The binder, a nanobody, covered a two-part surface on the bacterial flagellar secretion chaperone FliS. Its CDR2 and nearby framework lay along an extended stretch near the target's N-terminus, while CDR3 rested on helices bearing a hydrophobic patch and acidic side chains.

Target sequence: MYCNGVQSYRKTNVTTSDPARLIILCYEGAIDSLKLAKQKMKEKDYEKKETAIINAQDIINELLCSLDFERGGEIAINLSSLYNYMIRRILHGDVNRDTGAIDEVIGMLNELLSAWRELALKTERQIQTAQDSLYCQKRAVGSGYISV

Starting nanobody: EVQLLESGGGLVQAGDSLRLSCAASGRTSSINAMGWFRQAPGKEREFVAAIYWRGGVTYYADSVKGRFTISRDNAKNTVYLQMNSLKPEDTAIYYCAASERLLARSIIRPERYDYWGQGTQVTVSS

All structures were computed, and each outcome reflects how a prediction rated the variant's interface, with nothing measured. Residues are numbered sequentially along each chain, without an antibody numbering scheme, and every change was made in the binder.

## Candidate 1: L102M and A104I

In CDR3, Leu102 lay against the target's Cys26 and Ile59, while Ala104 touched Glu62 and hydrogen-bonded to it through the backbone. With L102M and A104I, the modelled interaction got stronger, and both were kept. Ile104 retained that bond and added the target's Leu22, Cys26, Leu63 and Ser66, while binder Met102 and Arg54 reached Leu25. The pair probably covered the hydrophobic patch more fully.

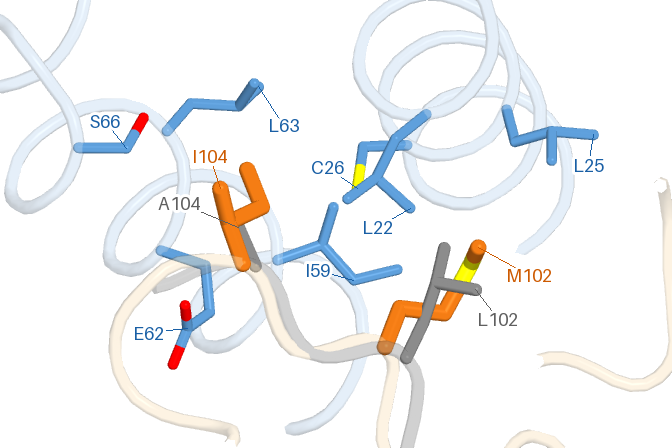
A104I and L102M, with old side chains in gray, new ones in orange and target residues, including Leu22, Cys26 and Glu62, in blue. Dashes in these pictures mark polar contacts in a single prediction; only those that persist from model to model count as bonds in the text.

## Candidate 2: Y59Q and R112H

Y59Q replaced a CDR2 tyrosine resting on the target's Val14, Thr16 and Leu22, and R112H a CDR3 arginine salt-bridged to Asp58 and Glu62. The modelled interaction held steady, and neither was kept. Gln59 lost Leu22 and His112 made no lasting contact, so the contacts do not explain the tolerance.

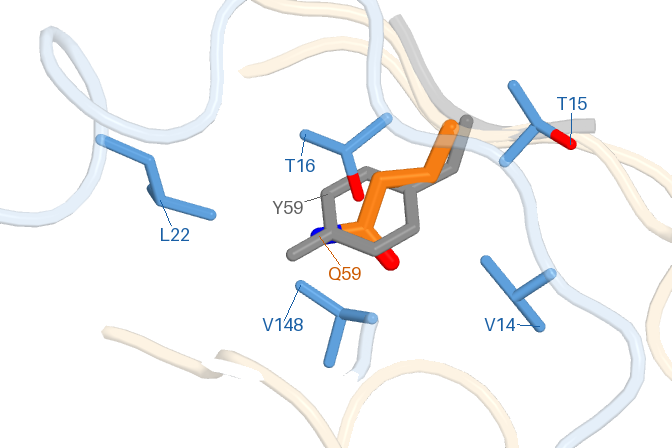
Y59Q beside target Val14, Thr16 and Leu22.

## Candidate 3: I104R and R112K

I104R altered the isoleucine on the hydrophobic patch, and R112K the arginine paired with the target's two acids. The modelled interaction became far weaker. Arg104 lost the target's Leu63 while gaining Ile23, and Lys112 formed neither salt bridge. Either charge in a nonpolar site or the missing bridges could have been responsible.

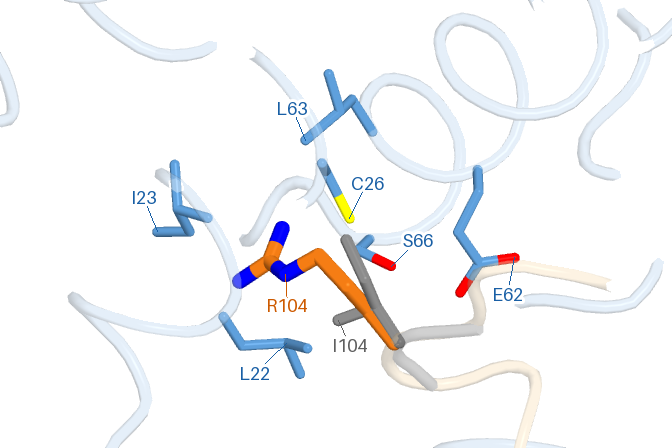
I104R among target Leu22, Ile23, Cys26 and Leu63.

## Candidate 4: G55S and L103Q

Gly55 in CDR2 only grazed the target's Arg21, as Leu103 in CDR3 did Leu22 and Glu62. G55S with L103Q weakened the modelled interaction. Both new residues stayed marginal, and binder Arg54 left the target's Leu25. These small shifts did not reveal which change mattered.

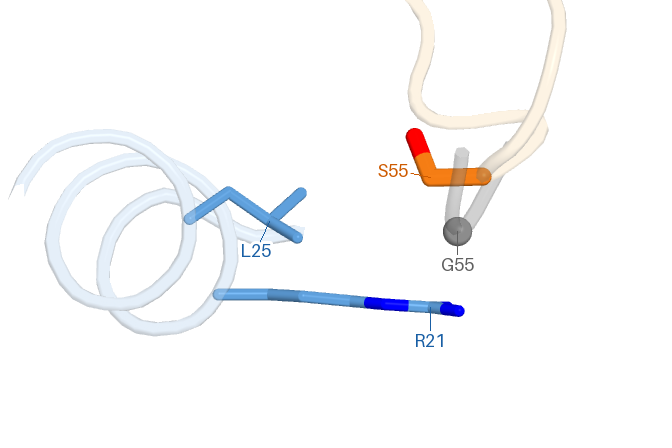
G55S near target Arg21 and Leu25.

## Candidate 5: Y52F

Y52F removed the hydroxyl from a CDR2 ring lying against the target's Leu22. The modelled interaction was about as strong as before, so the best design so far stood. Phe52 kept the contact, suggesting that the hydroxyl contributed little.

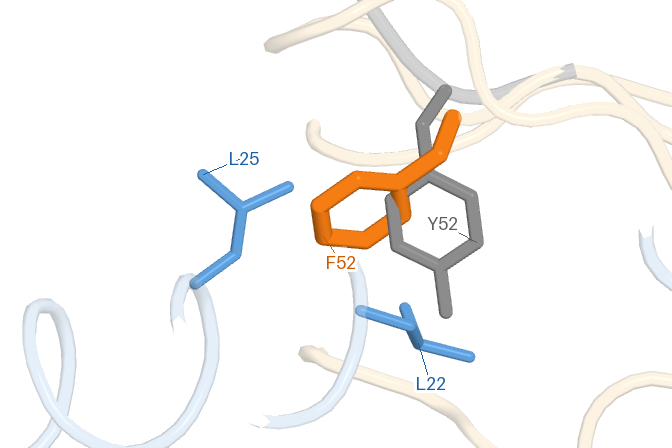
Y52F with target Leu22 and Leu25.

## Candidate 6: R112E

R112E reversed the charge of the residue bridging to the target's Asp58 and Glu62. The result was a weaker modelled interaction. Glu112 found no stable partner, as expected of an acid facing two acids, and this single change suggested that the arginine's salt bridges were useful.

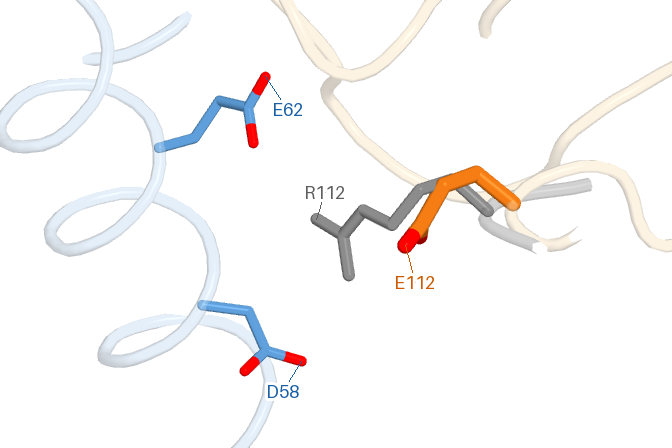
R112E with target Asp58 and Glu62.

## Candidate 7: Y52T and R105N

Y52T removed the ring on the target's Leu22, and R105N shortened a CDR3 residue touching Ser66. Little changed in the modelled interaction, and the pair was dropped. Thr52 only brushed Leu22, while Asn105 kept Ser66 and made a backbone hydrogen bond to Glu62. Neither large side chain appeared essential.

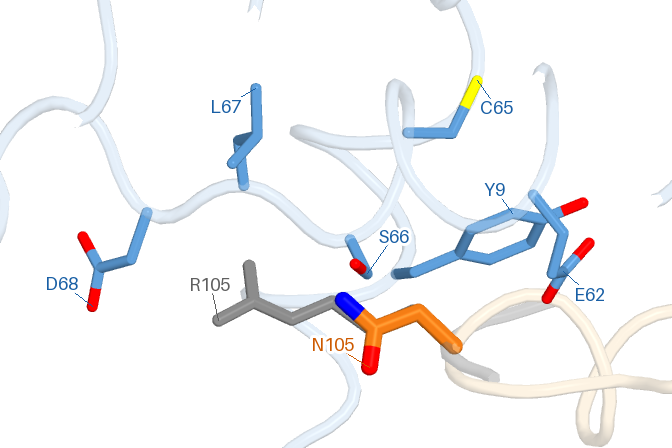
R105N near target Tyr9, Glu62 and Ser66.

## Candidate 8: M102L and R109K

M102L reverted the methionine touching the target's Leu25, Cys26 and Ile59, and R109K replaced a CDR3 arginine that skimmed Asn4. The modelled interaction stayed level, and neither was adopted. Leu102 gave up Leu25, and Lys109 remained peripheral. This pointed to A104I as the likelier source of the first candidate's gain.

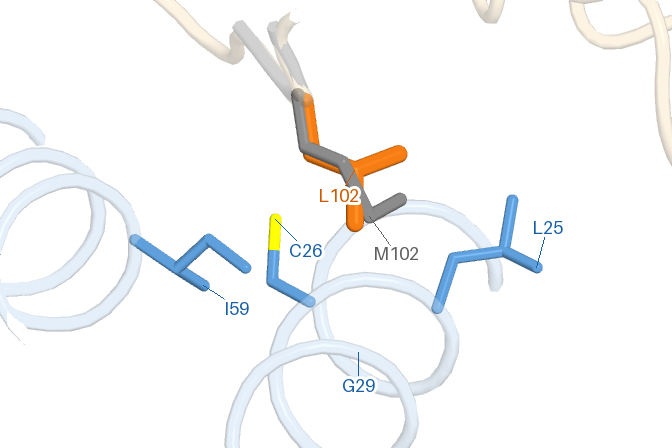
M102L beside target Leu25, Cys26 and Ile59.

## Candidate 9: I104F and I108V

I104F put a ring on the hydrophobic patch, and I108V trimmed a CDR3 contact with the target's Val14. Together they made the modelled interaction weaker. Val108 kept Val14 and added Tyr9, whereas Phe104 gained the target's Ile23 but lost Cys26 and Leu63. A flat ring may have fitted less well than branched isoleucine.

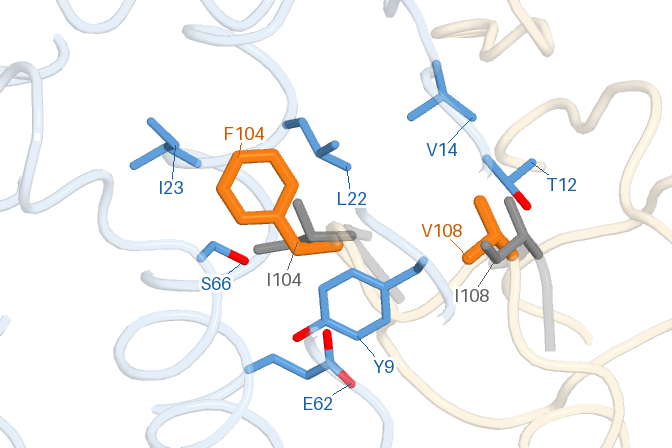
I104F and I108V with target Tyr9, Val14, Leu22 and Ile23.

## Candidate 10: Y59G

Y59G removed the whole side chain that lay across the target's Val14, Thr16 and Leu22. The modelled interaction strengthened, making this the best design so far. Gly59 barely reached target residues 14 to 16, and two nearby hydrogen bonds disappeared, so contacts do not account for the gain. The ring may have crowded the neighboring backbone pairing.

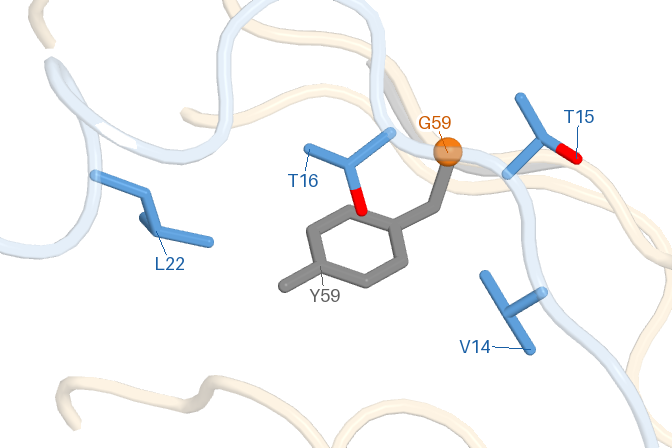
Y59G beside target Val14, Thr15, Thr16 and Leu22.

## Candidate 11: L103Y and R105K

Leu103 lightly touched the target's Leu22 and Glu62. Arg105 by now lay against Tyr9 and Ser66, with backbone bonds to Glu62 and Ser66. L103Y with R105K left the modelled interaction much weaker. Tyr103 pressed on Glu62, Lys105 lost Tyr9 and the Ser66 bond, and binder Arg112 lost both salt bridges. The bulky tyrosine possibly disturbed CDR3 around the acids.

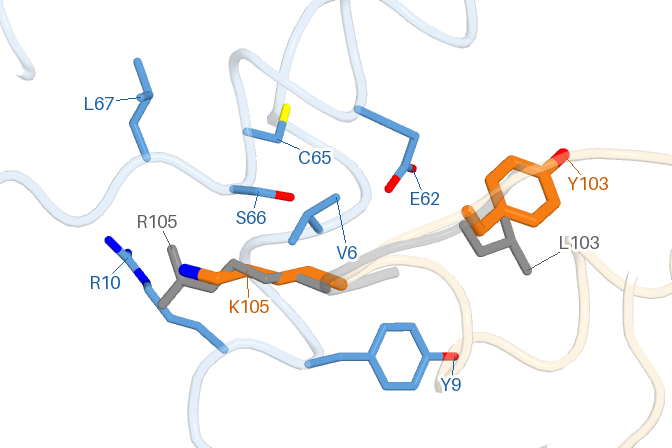
R105K and L103Y near target Tyr9, Glu62 and Ser66.

## Candidate 12: G56P

G56P placed a rigid proline where a CDR2 glycine grazed the target's Ser17. It made no appreciable difference to the modelled interaction and was not retained. Pro56 gained a backbone hydrogen bond to Ser17, apparently of little net value.

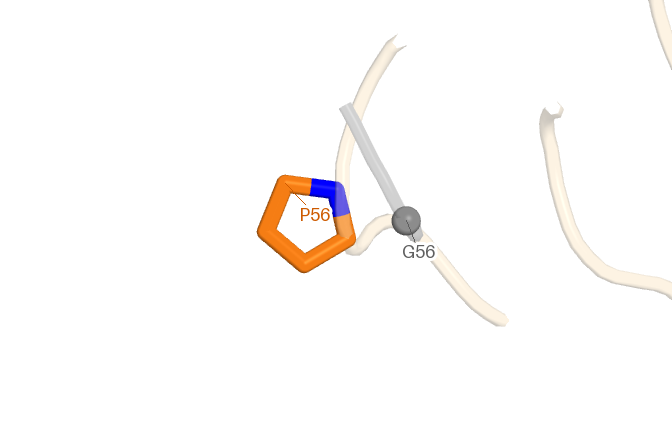
G56P, with no target residue close enough to be drawn.

## Candidate 13: R105K and S106G

R105K again replaced the arginine on the target's Tyr9 and Ser66, now alongside S106G. Ser106 had touched Tyr9 and bonded to Glu62 through both backbone and side chain. A stronger modelled interaction followed, and both changes were carried forward. The backbone bonds survived, and binder Leu103 settled against Glu62. Glycine may have let the loop seat more easily, though its effect was not isolated. Lys105 was evidently tolerable here, casting more suspicion on L103Y in candidate 11.

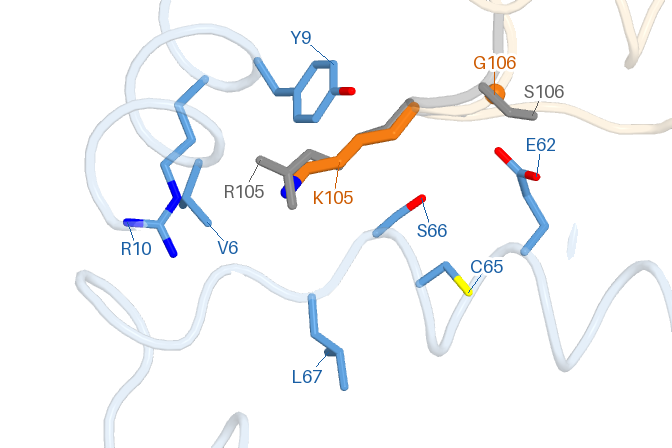
R105K and S106G with target Tyr9, Glu62 and Ser66.

## Candidate 14: G59A and R112V

G59A added a methyl group where glycine skimmed target residues 14 to 16, and R112V replaced the arginine on Asp58 and Glu62. The modelled interaction weakened. Ala59 stayed marginal, Val112 had no steady partner, and binder Arg101 also lost its bridge to Asp58. Lost charge pairing seemed the likelier cause.

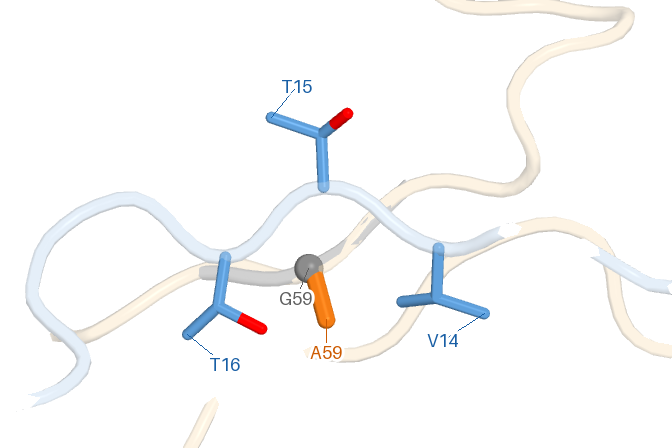
G59A beside target Val14, Thr15 and Thr16.

## Candidate 15: Y52F, I107Y and R109Y

Tyr52 rested on the target's Leu22, while in CDR3 Ile107 scarcely reached Val14 and Arg109 had no lasting contact. Combining Y52F, I107Y and R109Y strengthened the modelled interaction, and all three were kept. Phe52 stayed on Leu22, Tyr107 hydrogen-bonded to the target's Thr16, and Tyr109 lay against Tyr9 while bonding to the backbone of Arg10. Since Y52F alone had been neutral, the new tyrosines probably supplied the gain.

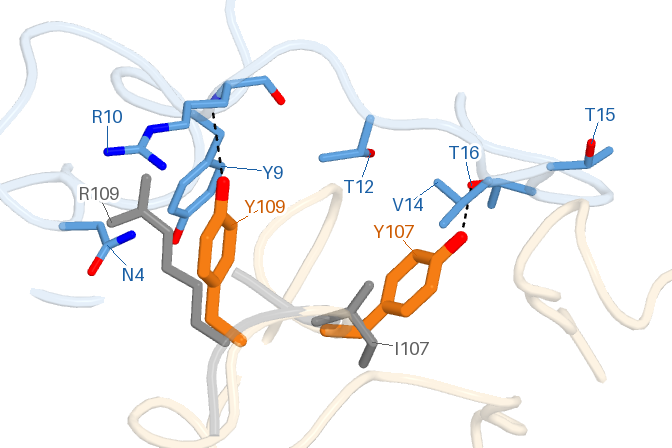
R109Y and I107Y with target Tyr9, Arg10, Val14 and Thr16.

## Candidate 16: R54A and L103V

R54A shortened the CDR2 side chain on the target's Leu25, and L103V the CDR3 one on Glu62. The modelled interaction came out weaker. Both residues kept their partners, leaving the cause unclear, although smaller side chains may have buried less surface.

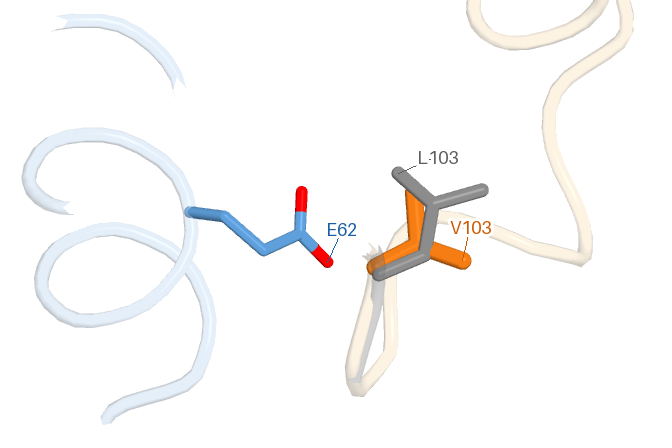
L103V beside target Glu62.

## Candidate 17: I108V

I108V took one carbon from the side chain touching the target's Thr12 and Val14. The modelled interaction was essentially unchanged, and isoleucine stayed. Val108 held both contacts, which suggested that I104F had been the costly change in candidate 9.

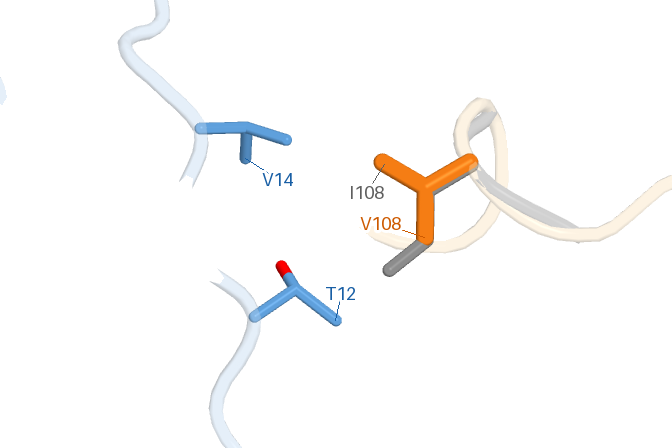
I108V with target Thr12 and Val14.

## Candidate 18: T58S and Y107N

Thr58 in CDR2 bonded through its backbone to the target's Ser17, and Tyr107 bonded to Thr16. With T58S and Y107N, the modelled interaction got weaker. Ser58 preserved the backbone bonds, but Asn107 lost steady contact, probably because it was too short to reach Thr16.

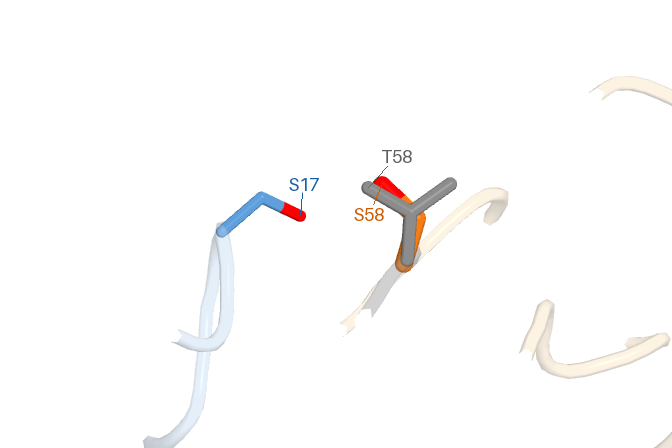
T58S beside target Ser17.

## The resulting design

Candidate 15 was the best overall, with a modelled interaction far stronger than the starting design's and a confidently predicted interface. It carried Y52F, Y59G, L102M, A104I, R105K, S106G, I107Y and R109Y.

Final sequence: EVQLLESGGGLVQAGDSLRLSCAASGRTSSINAMGWFRQAPGKEREFVAAIFWRGGVTGYADSVKGRFTISRDNAKNTVYLQMNSLKPEDTAIYYCAASERMLIKGYIYPERYDYWGQGTQVTVSS

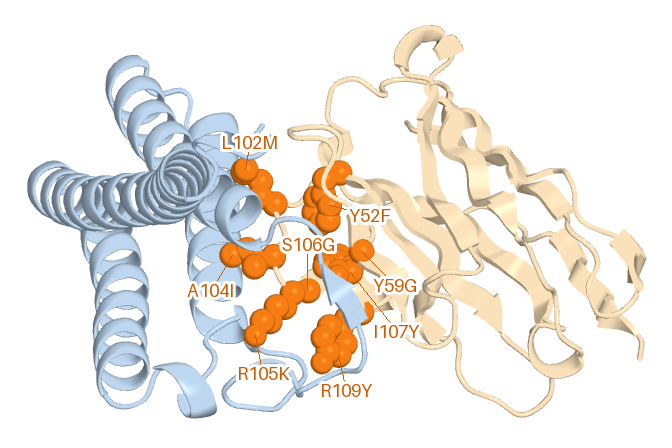
The whole final complex, with the target in pale blue, the binder in pale orange and side chains that differ from the start as orange spheres.

## What FliS wants from a binder

On the helices, the predictions favored a branched aliphatic residue, isoleucine, at binder position 104, reaching the target's Leu22, Cys26 and Leu63. Methionine or leucine served at 102. The target's Asp58 and Glu62 were best matched by binder Arg112, supported by Arg101, while the backbone of binder residues 104 to 106 bonded to Glu62. Lys105 and Gly106 were favored as a pair.

Along the N-terminal stretch, binder Thr58, Tyr60 and Asp62 paired backbone to backbone with the target's Ser17, Thr15 and Asn13. Here the predictions preferred glycine over tyrosine at binder position 59 and favored long, hydrogen-bonding aromatics at 107 and 109, introduced together. Isoleucine or valine suited 108.

The predictions argued against an acid at binder position 112. Charged or aromatic residues at 104, replacements for Leu103 and a short side chain at 107 also looked unfavorable, though that evidence came only from paired changes.